# Changing a nanobody against a cyanobacterial DUF2442 protein

The target was a DUF2442 domain-containing protein from Cyanophyceae.

Target sequence: MICPKITSAKIIENYTLLVTFSNHQTRKYNCEKLTENPAFLPLKQYSFFKNFQIDPSGSGIVWNDEIDISEYEIWTNGIQESALDQLSTSVNPDHD

Starting nanobody, numbered sequentially along the chain: QVQLVESGGALVQPGGSLRLSCAASGFTISNDEMRWYRQAPGKEREWVAGIPALYDRPSYEDSVEGRFTISRDDARNTVYLQMNSLKPEDTAVYYCTKINDLTRRRGREEYWGQGTQVTVSS

Predicted complex (target, then binder):
Amino acid sequence: MICPKITSAKIIENYTLLVTFSNHQTRKYNCEKLTENPAFLPLKQYSFFKNFQIDPSGSGIVWNDEIDISEYEIWTNGIQESALDQLSTSVNPDHD
Amino acid sequence: QVQLVESGGALVQPGGSLRLSCAASGFTISNDEMRWYRQAPGKEREWVAGIPALYDRPSYEDSVEGRFTISRDDARNTVYLQMNSLKPEDTAVYYCTKINDLTRRRGREEYWGQGTQVTVSS
Repeated sequence: MICPKITSAKIIENYTLLVTFSNHQTRKYNCEKLTENPAFLPLKQYSFFKNFQIDPSGSGIVWNDEIDISEYEIWTNGIQESALDQLSTSVNPDHD
Repeated sequence: QVQLVESGGALVQPGGSLRLSCAASGFTISNDEMRWYRQAPGKEREWVAGIPALYDRPSYEDSVEGRFTISRDDARNTVYLQMNSLKPEDTAVYYCTKINDLTRRRGREEYWGQGTQVTVSS
């Protein structure tokens, strides 16, 4: 299964990222559930959470060398929201 | 060290029930997708059931849906497969495995246990 790469991300509410992918689709991903895993506990501090970077290859959201999540996790388990996303979830190229 | 140990396999009659266990060590099962596979004699290993990390949304191969239930007990770091209404075609060695799709260090089906034999026969 081909997973698109992350092109941008922004915080839209507490601990929720709106992530845009190379196929122009978006996913909302609530990062609070990550903190149920001890490896992600630093994310409970909002200042740490908000200081994320997008992996240069688009393969994840990175907070530091030890704490990251993959583009696959966000793509697979994030929530589609917008009507624009509904129109573009088919990566069918009939647009051109 | 990641280890997975399957147990609970037995000889049962058609229509019977079994509960398989997969005890994990070296990682926390809540951080990974856990899956059951089975391999019948002379056949390829096939997927049976899965339960994702962080989500309670189990999935099943069509022939076992409604009869099998995958679950996890995070306190015991153990995954279960409840098998009801067993049929002769369920006879196989059952294996559990883990998949890390959560982080950029993704790993899929790198670790397997020894398996546990389920035999459904009158």

Every structure described here, like every gain, loss or neutral effect, was computed rather than measured.

## N31S+L54V+R57H

The first candidate, N31S in CDR1 with L54V+R57H in CDR2, ranked lower than the start, which remained the working design. Neither could be placed reliably on the target, so no contacts explained the difference.

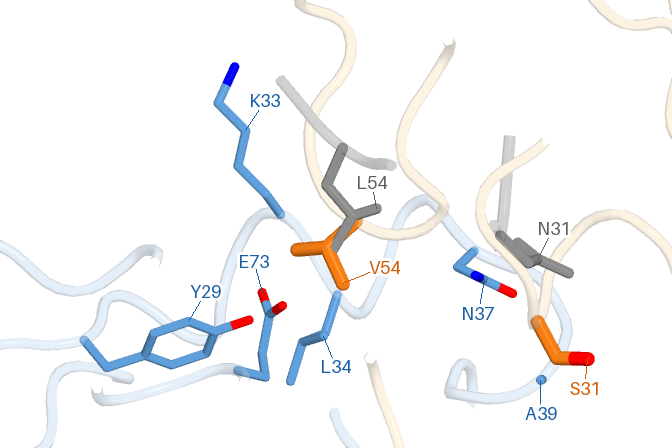
L54V and N31S (old side chains gray, new ones orange), with target residues including K33, L34 and N37 in blue. Throughout, dashed lines are the polar contacts of just the one model drawn; the discussion ignores those that don't recur across predictions.

## L54V+Y55W+D101L

L54V+Y55W+D101L ranked higher and became the working design. A defined interface appeared. In CDR2, V54 rested against target K33 and L34, while W55 lay against target Y29, K33 and N77 and hydrogen-bonded to E73. In CDR3, L101 met target Y72, and its backbone bonded to target S70.

An indole offers a broad face plus a hydrogen-bond donor, and leucine plausibly suited an aromatic neighbor better than aspartate did, but no single change could be credited.

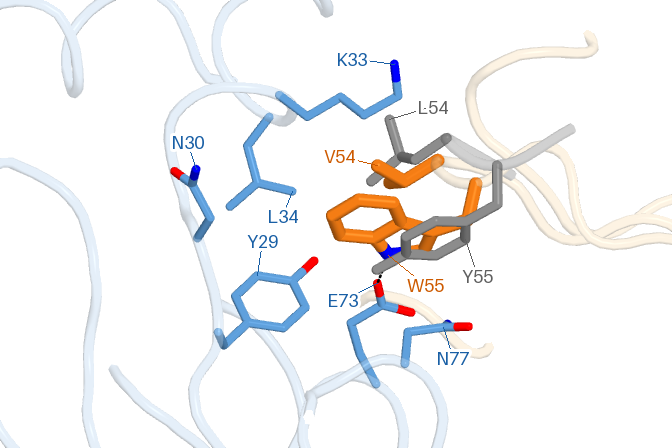
Y55W and L54V with target Y29, N30, K33, L34, E73 and N77.

## S30R

S30R left the ranking about level and was not kept. In CDR1, serine had only grazed target N37. Arginine formed a salt bridge with target E36 but also approached the target's positive K33, so attraction and repulsion may have cancelled.

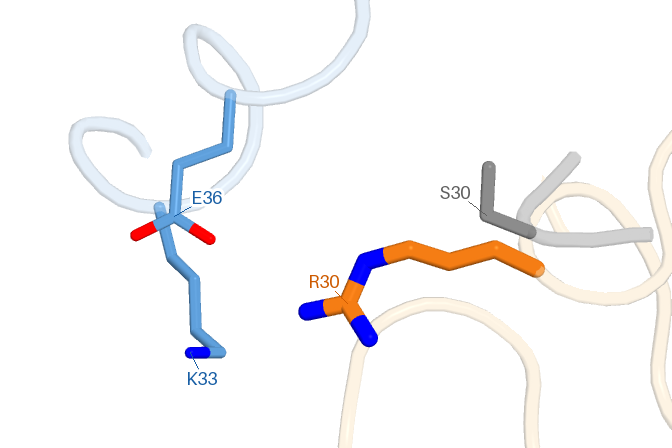
S30R with target K33 and E36.

## P52D

With P52D the modelled interface improved, and the change was carried forward. The CDR2 proline had made no lasting contact, whereas aspartate hydrogen-bonded to target N77. That bond, or a freer loop, perhaps outweighed the nearby negative charge of target E73 and the loss of binder R57's bond to the N77 backbone.

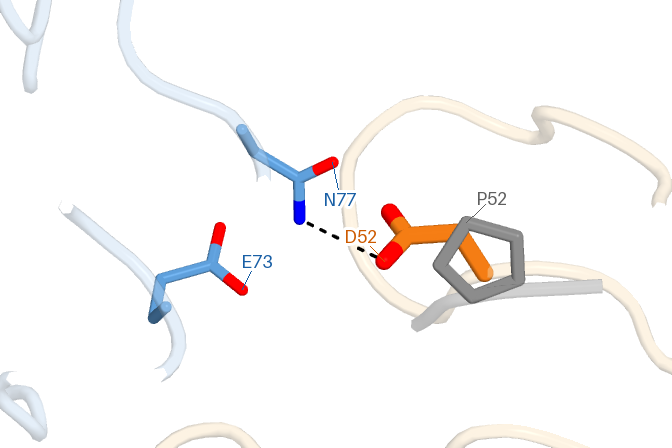
P52D with target E73 and N77.

## S30H+W55T+L101M

By the model, S30H+W55T+L101M was far less likely to bind, and it was dropped. The nanobody no longer had a dependable placement. Threonine could hardly cover the surface W55 had occupied, which made it my main suspect, although L101's fit against target M1 and Y72, or the peripheral S30, may also have mattered.

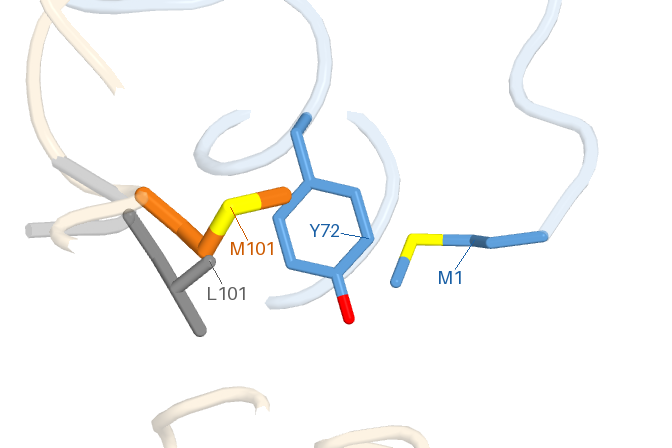
L101M with target M1 and Y72.

## G107L

G107L ranked lower and was set aside. Neither residue at this CDR3 position held a contact with the target, so the interface offered no explanation. The loop may have needed glycine's flexibility.

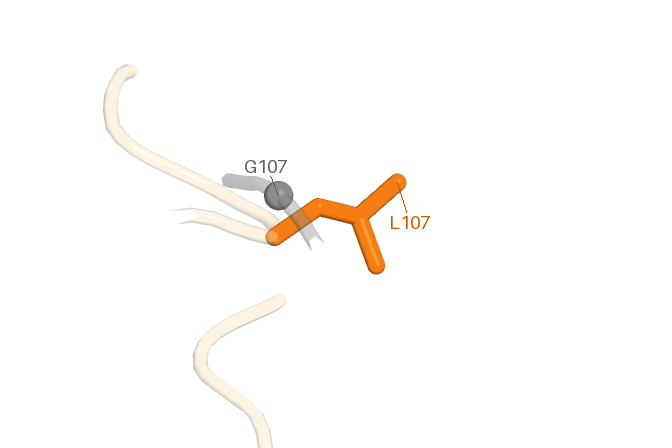
G107L, with no target residue near enough to draw.

## V54I+R104Y+G107L

V54I+R104Y+G107L was predicted to bind more weakly and was not adopted. I54 kept valine's partners, and L107 again found none. In CDR3, R104 had lain across target S59, G60 and V62, forming salt bridges with D55 and D68. Tyrosine covered that patch and hydrogen-bonded to D55, but lacked the charge. Binder D52 also lost its bond to target N77. Since G107L was unfavorable alone, the cost of R104Y remained uncertain.

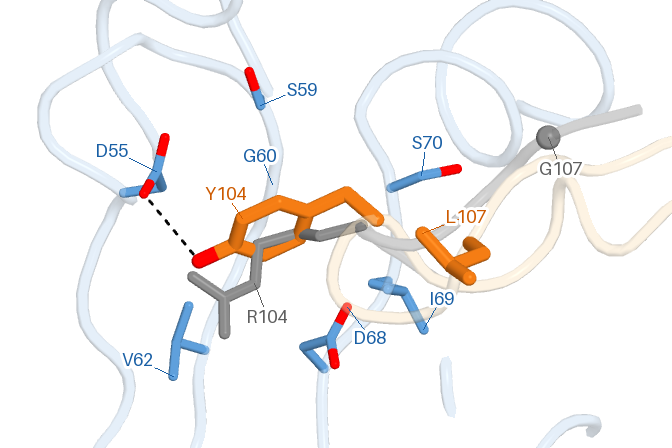
R104Y and G107L with target residues including D55, V62, D68 and S70.

## S30R+D32Y+R57H

S30R+D32Y+R57H was expected to be a stronger binder, and all three changes entered the working design. In CDR2, H57 hydrogen-bonded to target N77 as arginine had, and also nestled against it. Binder W55 gained a bond to target Y29. In CDR1, R30 merely brushed target E36, N37 and P38, and position 32 stayed out of steady contact. A snugger CDR2 was a plausible reason, though R57H was never tried alone.

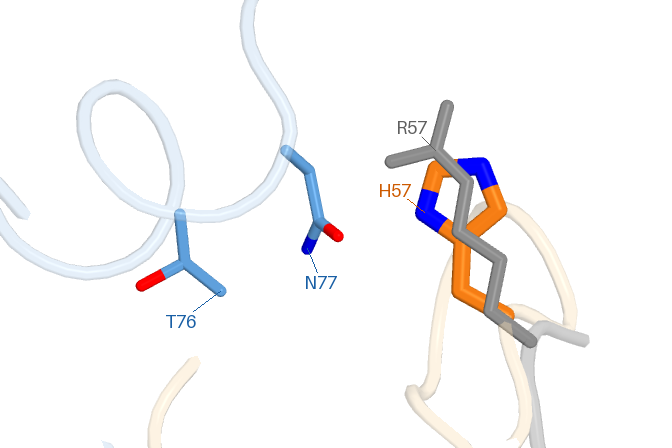
R57H with target T76 and N77.

## R104L

R104L ranked far lower and was discarded. No trustworthy binding orientation remained. Leucine has neither arginine's reach nor its charge, so this single change suggested that pairing with target D55 and D68 anchored CDR3.

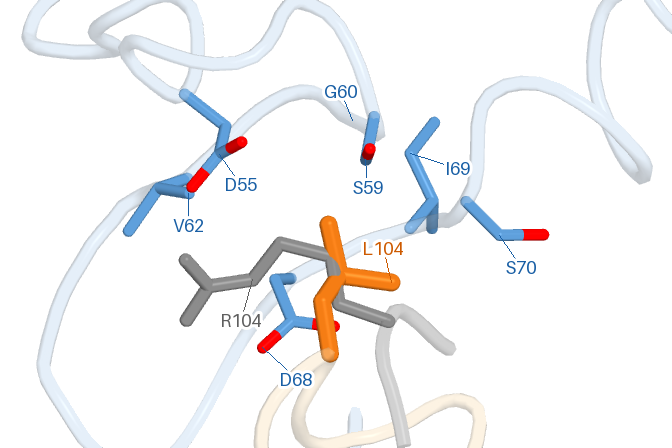
R104L with target residues including D55, S59, V62 and D68.

## D52K

The modelled interface deteriorated sharply with D52K, so aspartate stayed. Lysine removed the like-charge pairing with target E73 but formed no salt bridge, only skimming target T76 and N77. Meanwhile binder H57 lost its bond to N77. The longer side chain may have disturbed the seating of CDR2.

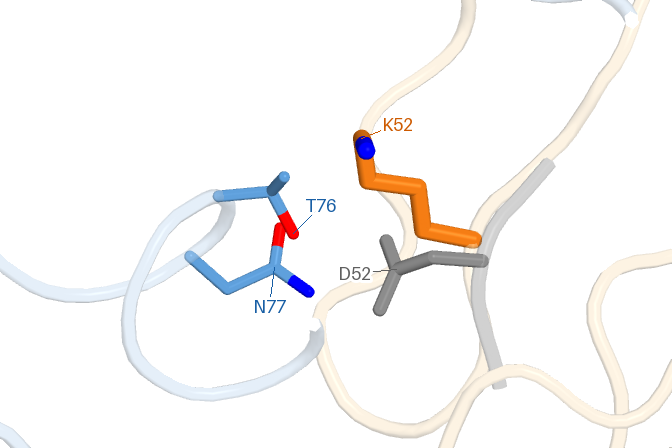
D52K with target T76 and N77.

## N31F+V54L+H57K

Weaker binding was predicted for N31F+V54L+H57K, and the working design stood. F31 traded a hydrogen bond to target N37 for packing along E36, N37 and P38. L54 touched target L34 but no longer K33, and K57 left target N77 for the T76 backbone. Binder W55 lost its bond to target Y29, and binder R30 drew near the like-charged target K33. Any of these could have contributed.

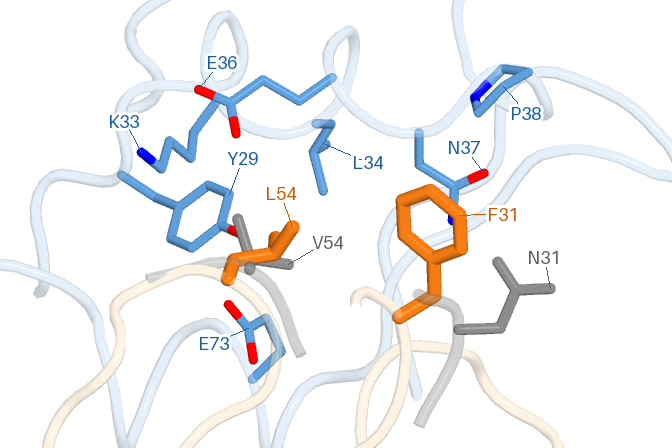
V54L and N31F with target residues including K33, L34, E36, N37 and P38.

## L101F+R104K+R106G

The CDR3 candidate L101F+R104K+R106G ranked much lower and was rejected. It could not be docked with confidence. R106 had formed a salt bridge with target E71 and, like L101, leaned on target Y72, neither of which glycine could do. Keeping a positive charge at binder position 104 was not enough in this combination.

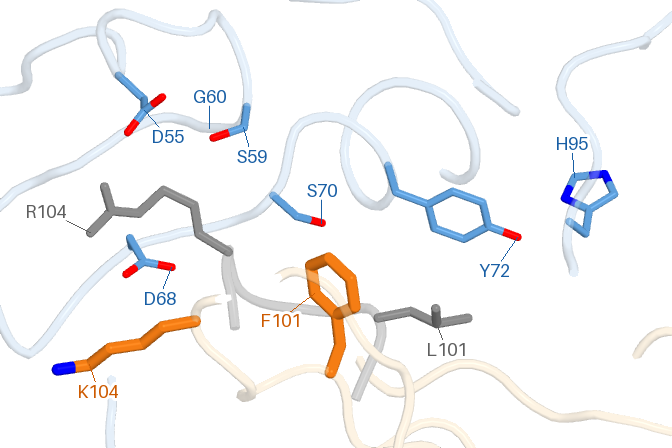
R104K and L101F, overlaid on the working design's placement, with target residues including D55, D68 and Y72.

## V54K

V54K made binding far less likely, by the model, and valine was retained. The nanobody shifted, with lysine abandoning target K33 and L34 to lie against T76 and bond to its backbone. The bonds from binder N31 to target N37 and binder W55 to target Y29 disappeared. A long cation probably fitted poorly beside the target's own lysine and leucine.

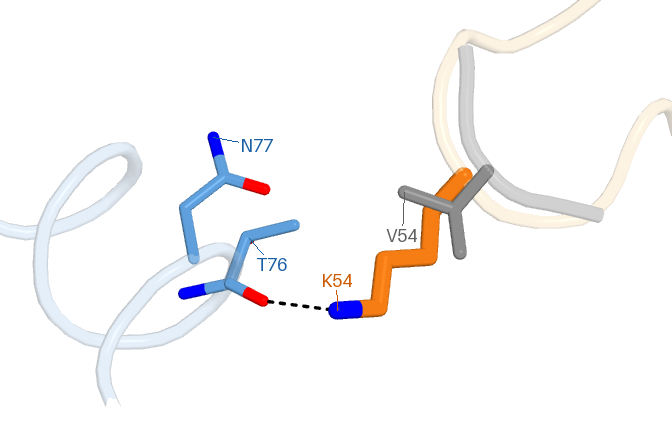
V54K with target T76 and N77, the previous binder overlaid on the new placement.

## Y32D+V54L+H57K

Y32D+V54L+H57K was expected to be a weaker binder and went no further. Position 32 still had no stable partner, and L54 kept valine's neighbors. K57 bonded to target N77 without histidine's packing, and binder W55 again lost its bond to target Y29, suggesting a looser CDR2.

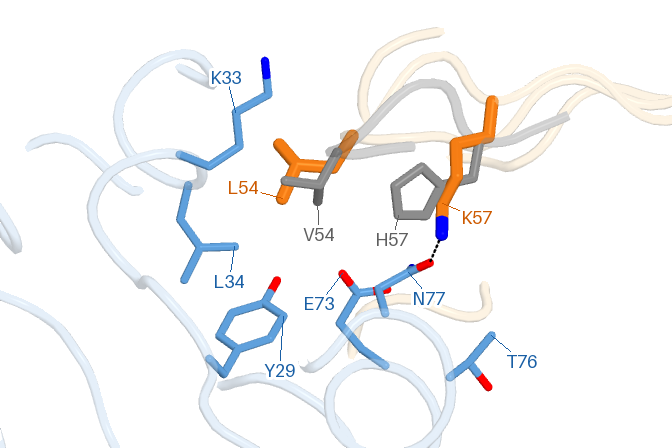
V54L and H57K with target Y29, K33, L34, E73, T76 and N77.

## R35Y+R104P+R106Q

The ranking fell steeply with R35Y+R104P+R106Q, which was not kept. The model found no convincing arrangement for the complex. R35, in CDR1, had not engaged the target, so the likelier causes were removing the arginines that paired with target D55, D68 and E71, and constraining CDR3 with proline.

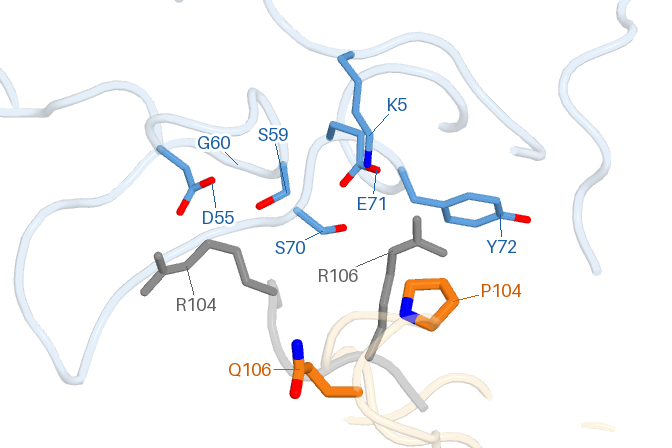
R104P and R106Q, overlaid on the working design's placement, with target residues including K5, D55, E71 and Y72.

## N31F+V54L+R108G

N31F+V54L+R108G was predicted to bind far more weakly and was dropped. F31 again gave up the bond to target N37, binder W55 lost its bond to target Y29, and binder R30 neared target K33. L54 kept valine's partners. Position 108, in CDR3, had no persistent contact before or after, so the contacts did not explain why this loss exceeded that of the earlier N31F candidate.

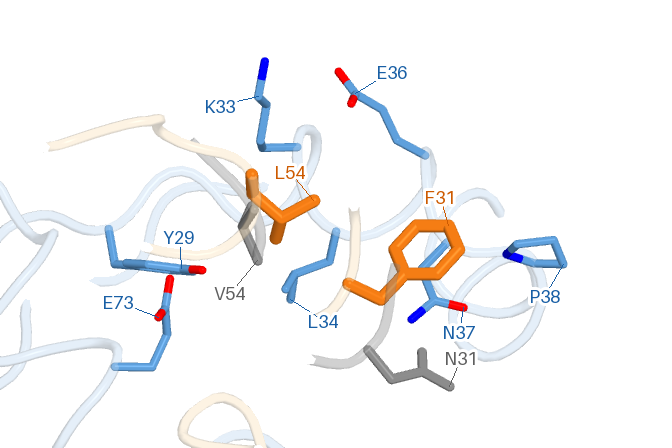
V54L and N31F with target residues including Y29, K33, L34 and N37.

## What this target wants from a binder

The best design came from the S30R+D32Y+R57H candidate and ranked far higher than the start, with a confidently predicted interface. In all, it carried S30R+D32Y+P52D+L54V+Y55W+R57H+D101L.

Final sequence: QVQLVESGGALVQPGGSLRLSCAASGFTIRNYEMRWYRQAPGKEREWVAGIDAVWDHPSYEDSVEGRFTISRDDARNTVYLQMNSLKPEDTAVYYCTKINLLTRRRGREEYWGQGTQVTVSS

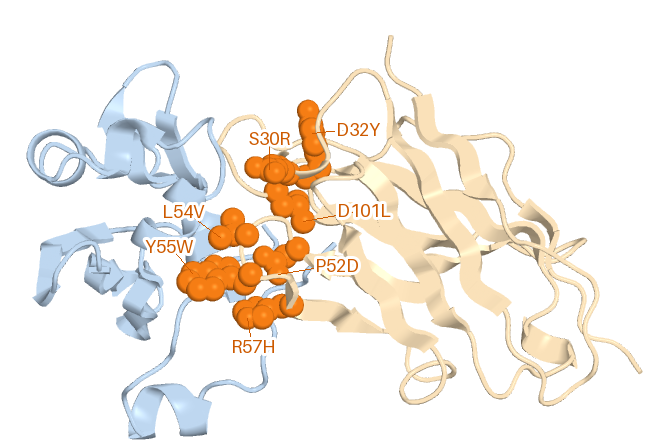
The final complex, with the target pale blue, the binder pale orange and side chains differing from the start as orange spheres.

In CDR3, the predictions favored arginines facing the target's acids: most clearly R104 at D55 and D68, and less certainly R106 at E71. Nearby, they favored leucines, with L101 against target Y72, L102 against target F40 and E73, and both backbones bonded to target S70.

In CDR2, they favored a compact nonpolar V54 against target K33 and L34, a large aromatic W55 bonding to target Y29 and E73, and H57 against target N77. Aspartate outranked proline and lysine at binder position 52, despite its acidic neighbor. In CDR1, the small polar N31 supplied a bond to target N37.

By the model, the clearest changes to avoid were R104L, D52K and V54K, followed by G107L. N31F, W55T, H57K and larger aliphatic residues at binder position 54 were also disfavored, but were tested only alongside other changes.